Computed redesign of a two-helix minibinder against a bacterial cupin domain-containing protein

The target is a cupin domain-containing protein from bacteria, and the chain shown may be one domain of it: MKMTTTVKNAALDGSDFAPGLREYFEYRDTGVKEATGGMYAAHVIRAVAGKEVEPLWHTHTVGFQLFFVLQGWVEFEYEDIGVVRLEKGGSAFQPPNVRHRELRHSDDLEVLEIVSPAAFATSIVEEK
The starting binder is a 63-residue minibinder, with sequence: SEEEREQIRRQLEQARQILAALEEAYDNYEAQGALTPEKKQILESAYAEFQELARELEEALAS

Predicted starting complex, target first:
């Protein structure tokens, strides 16, 4: 398939965020999944106020995963480097199958996530 | 409740869209000669997870 240039601007009122399969985050689509035929996805994730992610250890069966913080902050724990805090402008590359968990985040968190492929399996794993 | 059923319908639609996207990604990687055993395993693992989710959601609507 041939990829085409895709451009999307954000709605000023945030109306372009929608809930995903999990109810504690909302997602704003950038069109990358459609433009790449599912080989990549890029979306902005925002926290839903008053909802917290349970800090369970996870792995992702993914090829590529990058987070880039646009607003607020998030704290992750990684098996290999421990607890980290990402703030605006901070990024995390998560290698395939790395054991990690989210510890906490600000109510105003917004993060760009880029992944390949556009969907992937997630497993809850034992505490470290 | 009717609110819970509507949420299940939305989640089922999302799961079906994910399954379609995984099939498309598989075909695109294959056409590019880039479907390595690792990529195949990643795509097949994801497909199995979302296929099971869709089945569970369909059962919830049928009950």
């Amino acid at each position: 398939m041939k990829m085409t240039t895709t451009v999307k601007n954000a709605a000023l009122d945030g109306s372009d965020f929608a809930p995903g399969l999990r109810e504690y985050f909302e997602y704003r689509d950038t069109g990358v999944k459609e433009a790449t035929g599912g080989m990549y996805a890029a979306h902005v994730i925002r926290a839903v106020a008053g909802k917290e992610v349970e800090p369970l250890w996870h792995t992702h069966t993914v090829g590529f995963q990058l987070f880039f913080v646009l607003q607020g902050w998030v704290e992750f724990e990684y098996e290999d480097i421990g607890v980290v805090r990402l703030e605006k402008g901070g990024s995390a590359f998560q290698p395939p199958n790395v054991r990690h968990r989210e510890l906490r985040h600000s109510d105003d968190l917004e993060v760009l996530e880029i992944v390949s492929p556009a969907a992937f399996a997630t497993s809850i794993v034992e505490e470290k | 409740s009717e609110e819970e059923r509507e949420q299940i319908r939305r989640q089922l639609e999302q799961a079906r869209q994910i399954l379609a996207a995984l099939e498309e990604a598989y075909d695109n990687y294959e056409a590019q000669g880039a479907l390595t055993p690792e990529k195949k395993q990643i795509l097949e693992s994801a497909y199995a997870e979302f296929q099971e989710l869709a089945r569970e959601l369909e059962e919830a609507l049928a009950s």

The site is built mostly from target loops: Met1 and Met3 at the N-terminus, Leu21, the stretch from Gly37 to Tyr40, Thr61 and Val62, Pro96 and Asn97, and the segment around Pro117 to Ala121. Nearby strands add Gly63, Ser116, Thr122 and Ser123. Much of this surface is backbone, proline and small or greasy side chains. Two binder helices lay across it. Helix 1 ran from Leu21 past Gly37 to Met39 and Met1, while helix 2 covered Thr61, Val62, Pro117 and the segment beyond. All the structures and binding effects described here were predicted by computer; none was measured in a laboratory.

The first variant carried two mutations, Glu24 to Gln in helix 1 and Phe50 to Glu in helix 2. Computed binding went up, and this variant became the baseline. Gln24 still packed against the target's Gly37, but Phe50 had rested on Leu21, and Glu50 made only marginal contact with Ala121. The whole pose shifted: binder Gln32 gained a hydrogen bond to the backbone of Met1 and Lys39 one to Ser116, while Gln14 and Ala25 lost theirs. The gain may reflect this rearrangement, but the two mutations cannot be separated.

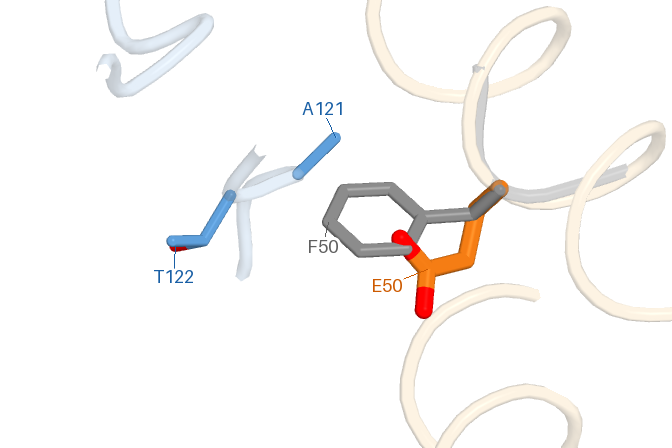
Phe50 to Glu, with the old binder laid onto the new pose: old side chain gray, new one orange, target residues Ala121 and Thr122 blue. Dashes in these pictures mark polar contacts in a single prediction; some don't hold up in repeat predictions, and the text doesn't count them.

The next variant combined Ile18 to Leu in helix 1 with Glu49 to Thr in helix 2. Its modelled interaction was weaker, so the baseline stayed. Leu18 packed on the target's Ala119, where Ile18 had made only light contact with Ala119 and Phe120. Glu49 had hydrogen-bonded to Thr61 and Ser123 and packed on Ala121; Thr49 kept only the packing. The shorter side chain probably could not replace those hydrogen bonds, though the pairing leaves the share of each mutation open.

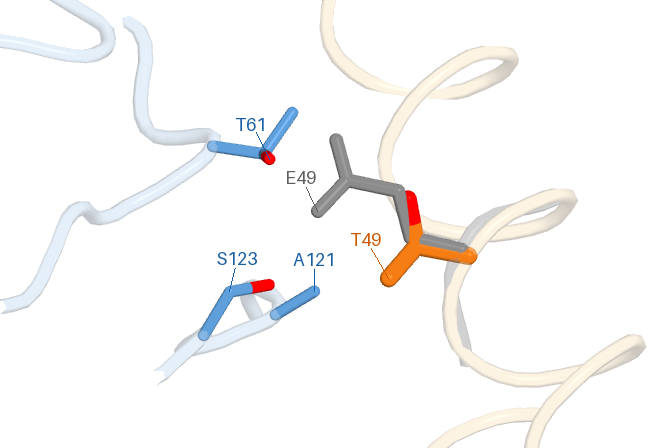
Glu49 to Thr, shown with target residues Thr61, Ala121 and Ser123.

Ala25 to Gln was then tried alone, in the middle of helix 1. Computed binding went down sharply, and the baseline was kept. Ala25 sat close to the target's Gly37, Gly38, Met39 and Pro117 with only slight contact. With Gln25, the prediction no longer settled on a trustworthy pose. A likely reason is size: a long side chain was placed where a methyl group had just fitted.

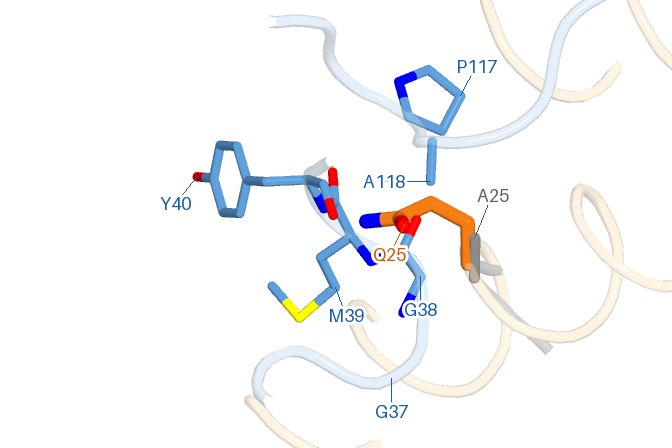
Ala25 to Gln, with the variant laid onto the earlier design's pose and target residues Gly37, Gly38, Met39, Tyr40, Pro117 and Ala118 drawn.

Another variant paired Asn28 to Asp in helix 1 with Glu49 to Leu in helix 2. The modelled interaction became far weaker, and the baseline did not change. Asn28 had packed on Met1 and Met39 and hydrogen-bonded to the backbone of Gly37, while Glu49 had bonded to Thr61 and Ser123. No reliable pose remained for either replacement. Asp brings a negative charge and Leu cannot hydrogen-bond through its side chain, so either could have contributed.

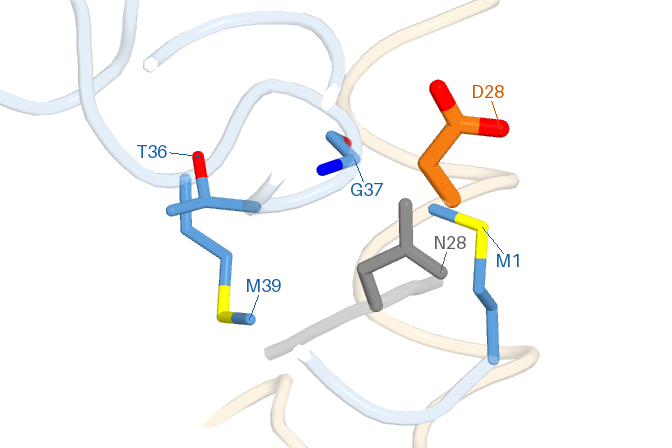
Asn28 to Asp, shown with target residues Met1, Thr36, Gly37 and Met39.

Tyr29 to Leu, near the end of helix 1, came together with Leu43 to Phe in helix 2. Computed binding dropped by a large margin, leaving the baseline in place. Tyr29 had packed on Met39 and hydrogen-bonded to that residue's backbone and to Ser116; Leu43 had packed on Pro117. The variant gave no dependable pose. Losing the aromatic ring at 29 may have hurt, but the bulkier residue at 43 could also be responsible.

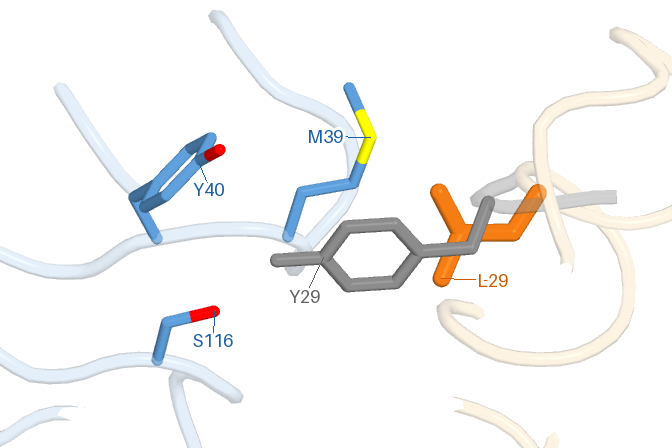
Tyr29 to Leu, shown with target residues Met39, Tyr40 and Ser116.

The following variant held Asn28 to Ser and Ile42 to Asn, one in each helix. It fell far below the baseline in predicted binding and was not carried forward. Ser28 kept the hydrogen bond to the backbone of Gly37 and still packed on Met39, but lost Met1. Ile42 had packed on Val62, Gly63 and Pro96; Asn42 instead hydrogen-bonded to the backbone of Thr61. Exchanging a greasy side chain for a polar one against this mainly nonpolar patch is a plausible cost, although Ser28 may have added to it.

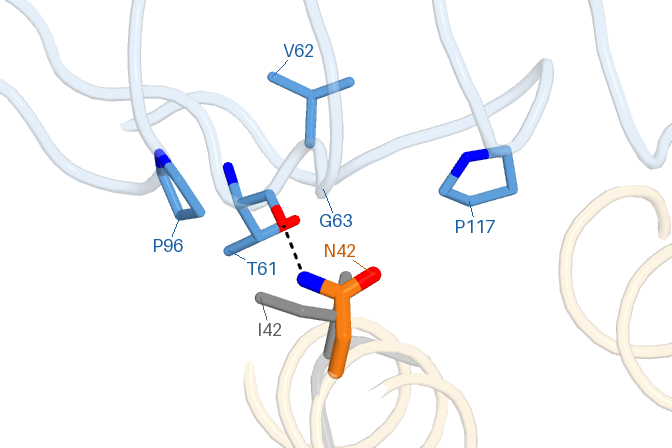
Ile42 to Asn, shown with target residues Thr61, Val62, Gly63, Pro96 and Pro117.

Gln32 to Tyr, at the far end of helix 1, was combined with Leu43 to Ile in helix 2. Computed binding was essentially level with the baseline, which remained as it was. Tyr32 kept the hydrogen bond to the backbone of Met1, added one to the backbone of Met3, and packed on Met3 and Met39. Ile43 stayed packed on Pro117, as Leu43 had been. The additional contacts brought no predicted advantage, and the contacts do not explain why.

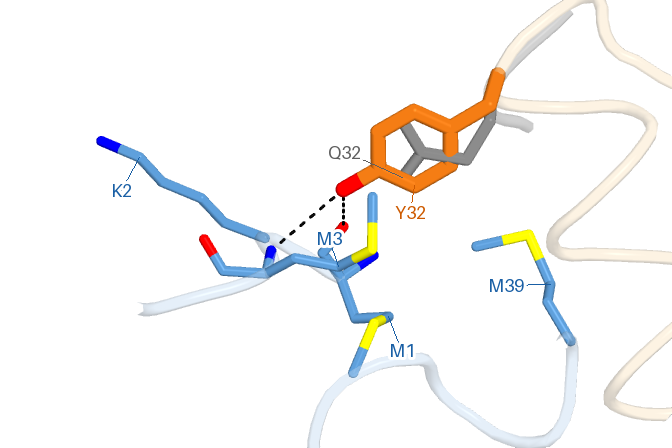
Gln32 to Tyr, shown with target residues Met1, Lys2, Met3 and Met39.

Asn28 to Asp was next tested by itself. The modelled interaction again became much weaker, and the baseline stood. This isolated the mutation: with Glu49 untouched, Asp28 alone was enough to remove any dependable pose. Asn and Asp are nearly the same size, so the added negative charge and the loss of the amide group are the likeliest causes at a position that bonded to the backbone of Gly37.

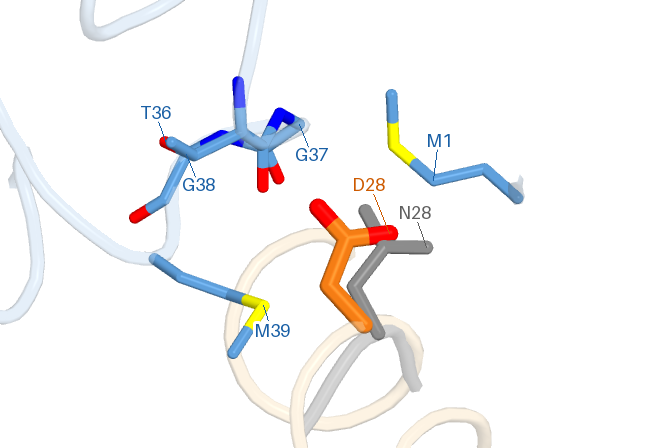
Asn28 to Asp alone, with the variant laid onto the earlier design's pose and target residues Met1, Thr36, Gly37, Gly38 and Met39 drawn.

Asn28 to Asp then appeared once more, now with Leu43 to Phe. Predicted binding was far below the baseline, which was retained. Neither the Asn28 contacts with Met1, Met39 and Gly37 nor the Leu43 packing on Pro117 could be replaced by a pose worth trusting. Asp28 had already been sufficient for such a loss, so this variant says little about Phe43.

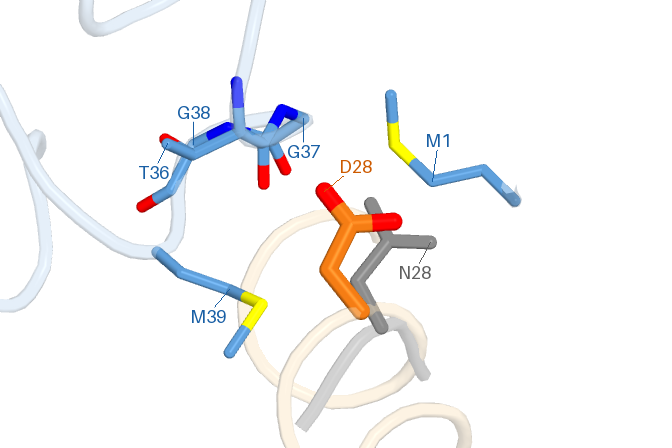
Asn28 to Asp from the pair with Leu43 to Phe, with the variant laid onto the earlier design's pose and target residues Met1, Thr36, Gly37, Gly38 and Met39 drawn.

Ala46 to Val was a single mutation in the middle of helix 2. Computed binding went down steeply, and the baseline was unchanged. Ala46 had packed on the target's Thr61; with Val46 the prediction lost its confident placement. The added bulk is the probable problem, since the change is otherwise a modest one between two nonpolar residues.

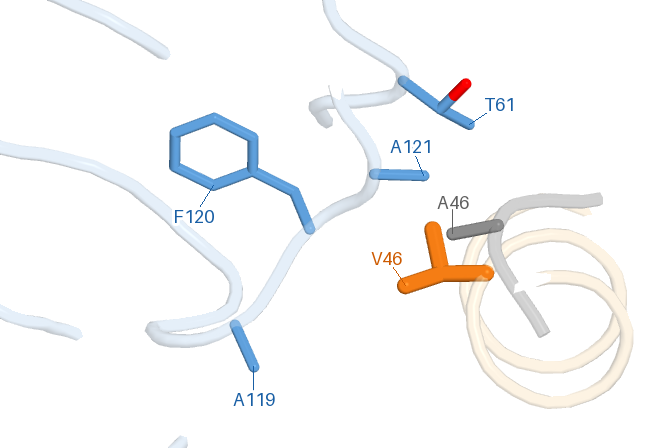
Ala46 to Val, shown with target residues Thr61, Ala119, Phe120 and Ala121.

Position 46 was revisited with Ala46 to Leu, alongside Gln24 to Glu in helix 1. The modelled interaction was much weaker, so the baseline carried on. Here a pose did survive, with Leu46 packed on Thr61, Pro117, Phe120 and Ala121, and Glu24 still on Gly37. Elsewhere, Gln14 lost its packing on Leu21, Ile42 its packing on Pro96 and Glu49 its hydrogen bond to Thr61. The larger residue may have gained local contact by disturbing its neighbors, though Glu24 could have contributed.

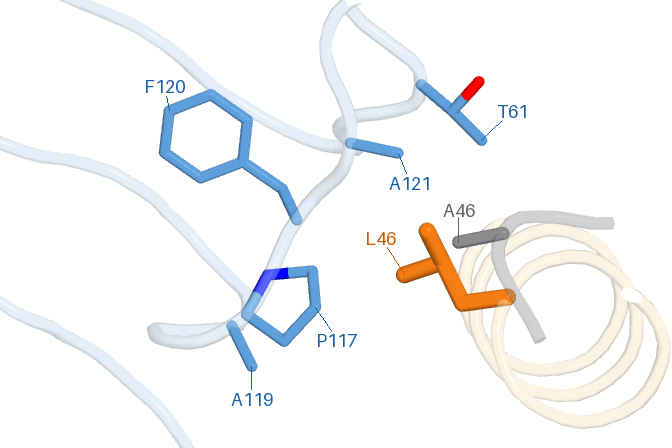
Ala46 to Leu, shown with target residues Thr61, Pro117, Ala119, Phe120 and Ala121.

Gln14 to His, early in helix 1, was tried alone. Computed binding hardly moved, and the baseline was kept. Both side chains packed on the target's Leu21, so this contact apparently does not depend on which of these two polar residues supplies it.

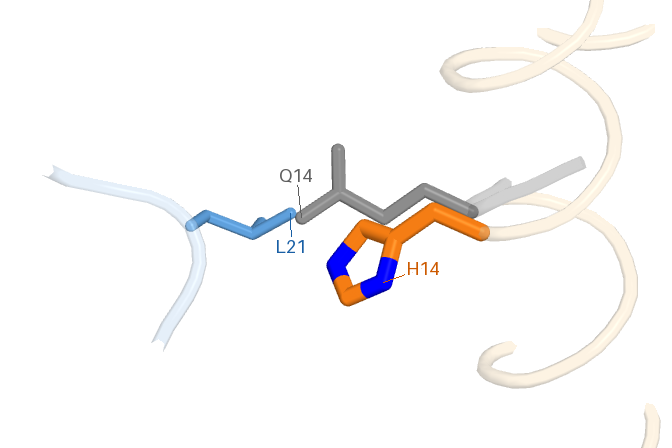
Gln14 to His, shown with target residue Leu21.

Leu22 to Val in helix 1 and Ala46 to Gly in helix 2 were introduced together. Predicted binding went down, and the baseline held. Leu22 had lightly touched Pro117 and Ala119; Val22 reached only Ala119. Gly46 gave up Ala46's packing on Thr61 for slight contact with Thr61 and Ala121. Ile18 and Ile42 gained some packing, but not enough to compensate. Trimming both side chains probably cost contact, with no way to divide the loss between them.

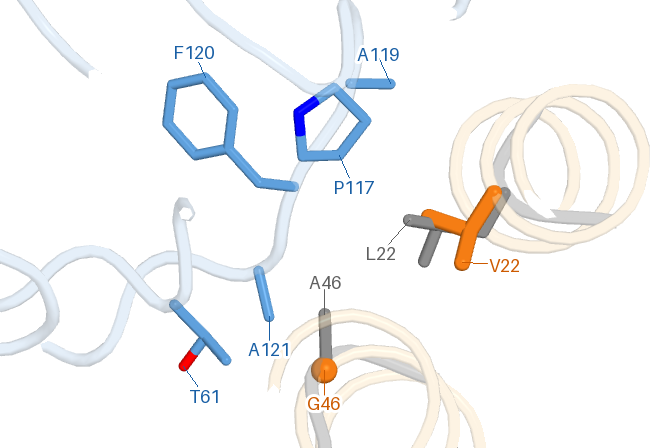
Leu22 to Val and Ala46 to Gly, shown with target residues Thr61, Pro117, Ala119, Phe120 and Ala121.

The next variant made one mutation, Ala46 to Ser. Computed binding went up, and it became the new baseline. Ser46 kept the packing on Thr61 and added hydrogen bonds to the backbone of Thr61 and Ala121, while Ile18 now packed on Phe120. Serine is only slightly larger than alanine, so it probably added polar contacts without the bulk of Val or Leu.

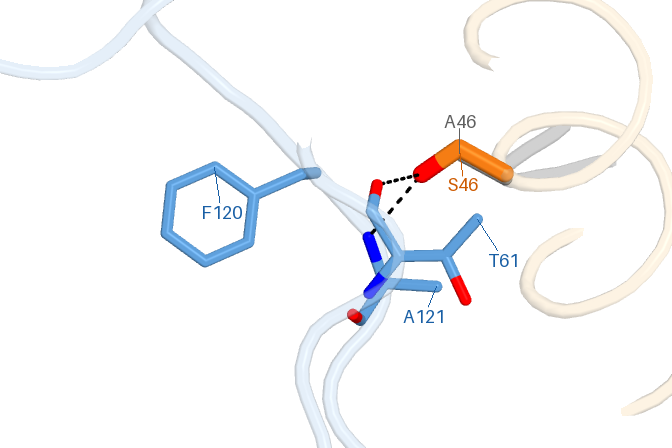
Ala46 to Ser, shown with target residues Thr61, Phe120 and Ala121.

On that baseline, Glu49 to Gln was tested alone. The modelled interaction was about as strong as before, and the baseline stayed. Gln49 retained the hydrogen bonds to Thr61 and Ser123 and the packing on Ala121. The negative charge therefore seems unnecessary here; a similar length and the ability to hydrogen-bond appear to suffice.

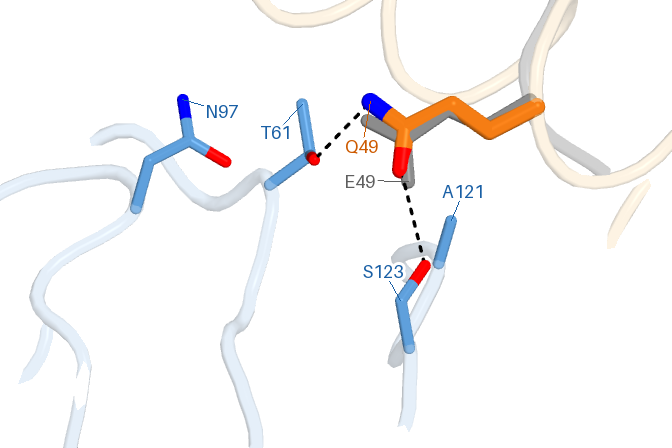
Glu49 to Gln, shown with target residues Thr61, Asn97, Ala121 and Ser123.

Two helix 1 mutations followed, Glu4 to Arg and Tyr29 to Phe. Computed binding went up, and the pair was carried forward as the baseline. Phe29 lost Tyr29's hydrogen bonds to the Met39 backbone and Ser116, but still packed on Met39 and now also on Tyr40. Position 4 had no steady target contact before or after. The aromatic ring may matter more than the hydroxyl at 29, but Arg4 changed the binder's charge, and its share is unknown.

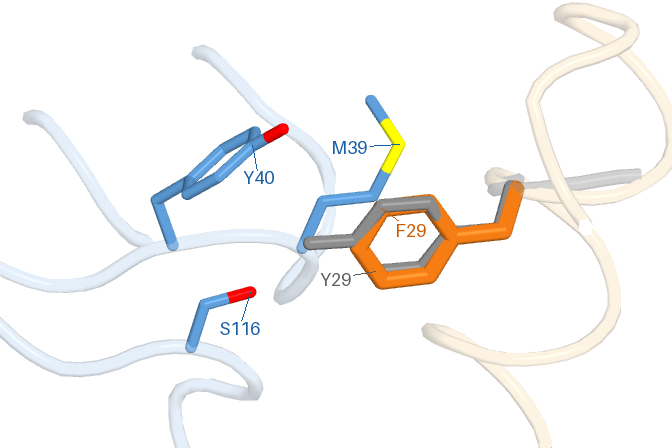
Tyr29 to Phe, shown with target residues Met39, Tyr40 and Ser116.

Ile8 to Leu and Gln11 to Glu, both early in helix 1, were tried together. Predicted binding was practically the same, and the baseline remained. Neither position held a steady contact with the target before or after, which fits the small effect.

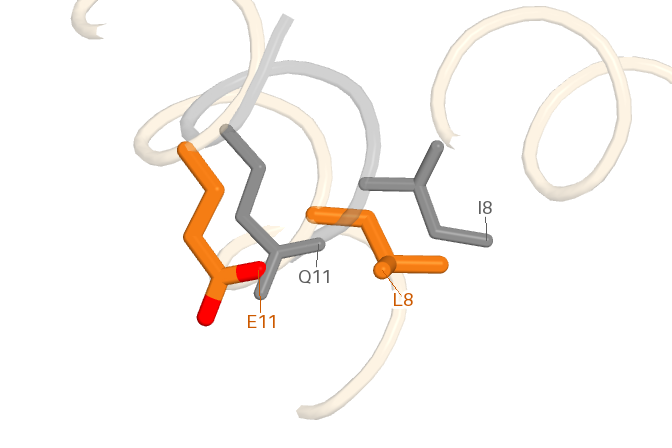
Ile8 to Leu and Gln11 to Glu, with no target residue close enough to be drawn.

Gln14 to His was repeated on the current baseline. Computed binding was again nearly unchanged, so the baseline was not replaced. His14 packed on Leu21 just as Gln14 did, despite the changes made elsewhere in the binder since the earlier test.

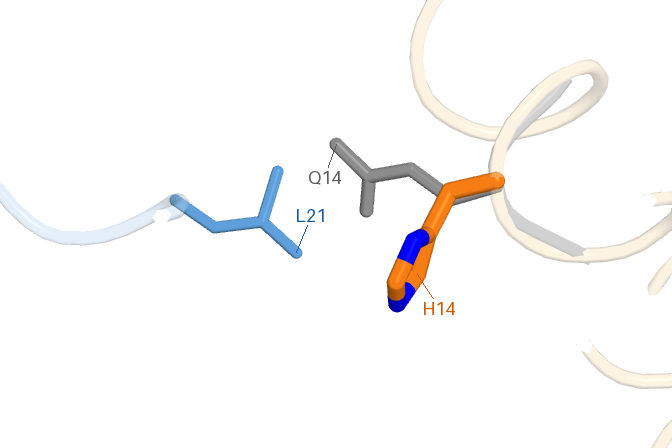
Gln14 to His on the later baseline, shown with target residue Leu21.

Gln14 to His was also paired with Ile18 to Thr. The modelled interaction stayed about level, and the baseline was kept. His14 remained on Leu21, while Thr18 packed on Ala119 and Phe120, where Ile18 had packed on Phe120 alone. Retained packing probably explains why the smaller, more polar residue was tolerated.

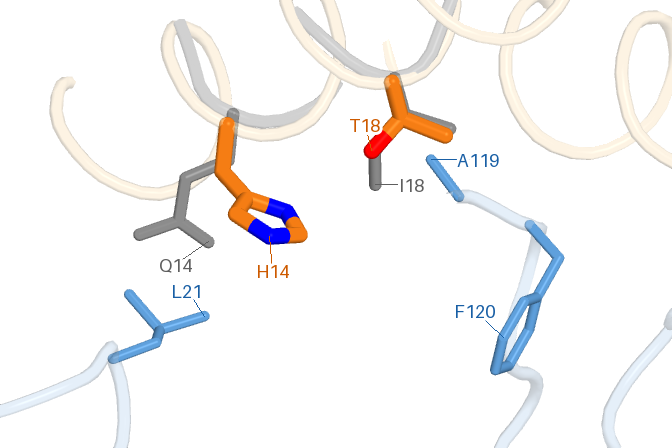
Gln14 to His and Ile18 to Thr, shown with target residues Leu21, Ala119 and Phe120.

The best design overall was the variant that added Arg4 and Phe29 to the earlier Gln24, Glu50 and Ser46. Its computed binding was far better than that of the starting binder, and its predicted pose was confident. Its sequence is: SEERREQIRRQLEQARQILAALEQAYDNFEAQGALTPEKKQILESSYAEEQELARELEEALAS

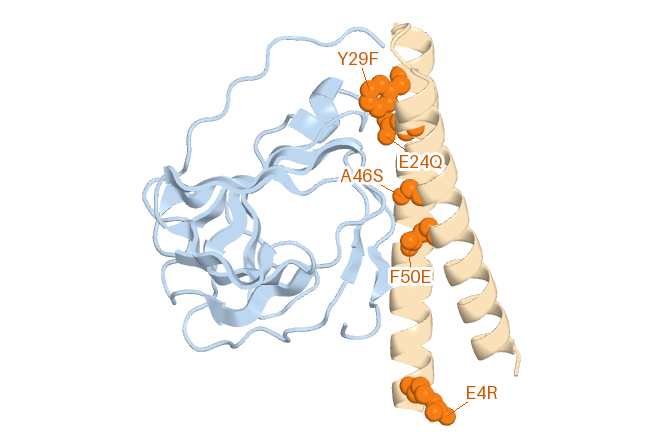
The whole final complex, with the target pale blue, the binder pale orange and the side chains that differ from the start as orange spheres.

For this target, the predictions favor a binder whose first helix follows Leu21, Gly37 and Met39 while its second covers Thr61 to Gly63, Pro96 and Pro117 to Ser123. Position 28 wants a neutral side chain that can hydrogen-bond to the Gly37 backbone. Asn served well, Asp alone was very costly, and Ser was seen only beside a second mutation. Position 25 should stay small, since Gln there was badly tolerated. Position 46 favors Ser, which is compact and polar; Val alone was very unfavorable, and Leu and Gly also did poorly, though each came with another mutation.

At 49, a side chain long enough to hydrogen-bond to Thr61 and Ser123 is favored, and Glu and Gln were equivalent. Thr and Leu belonged to weaker pairs. An aromatic residue looks suitable at 29, and a greasy one at 42, but the evidence for both comes from paired mutations. Leu or Ile can cover Pro117 from position 43, whereas Phe remains unresolved. Position 32 accepted Gln or Tyr, position 14 Gln or His, and position 18 Ile or Thr, so these are reasonable places to vary the sequence. Above all, the predictions advise against adding bulk at 25 or 46 or a negative charge at 28, and they show that more contacts do not by themselves mean stronger predicted binding.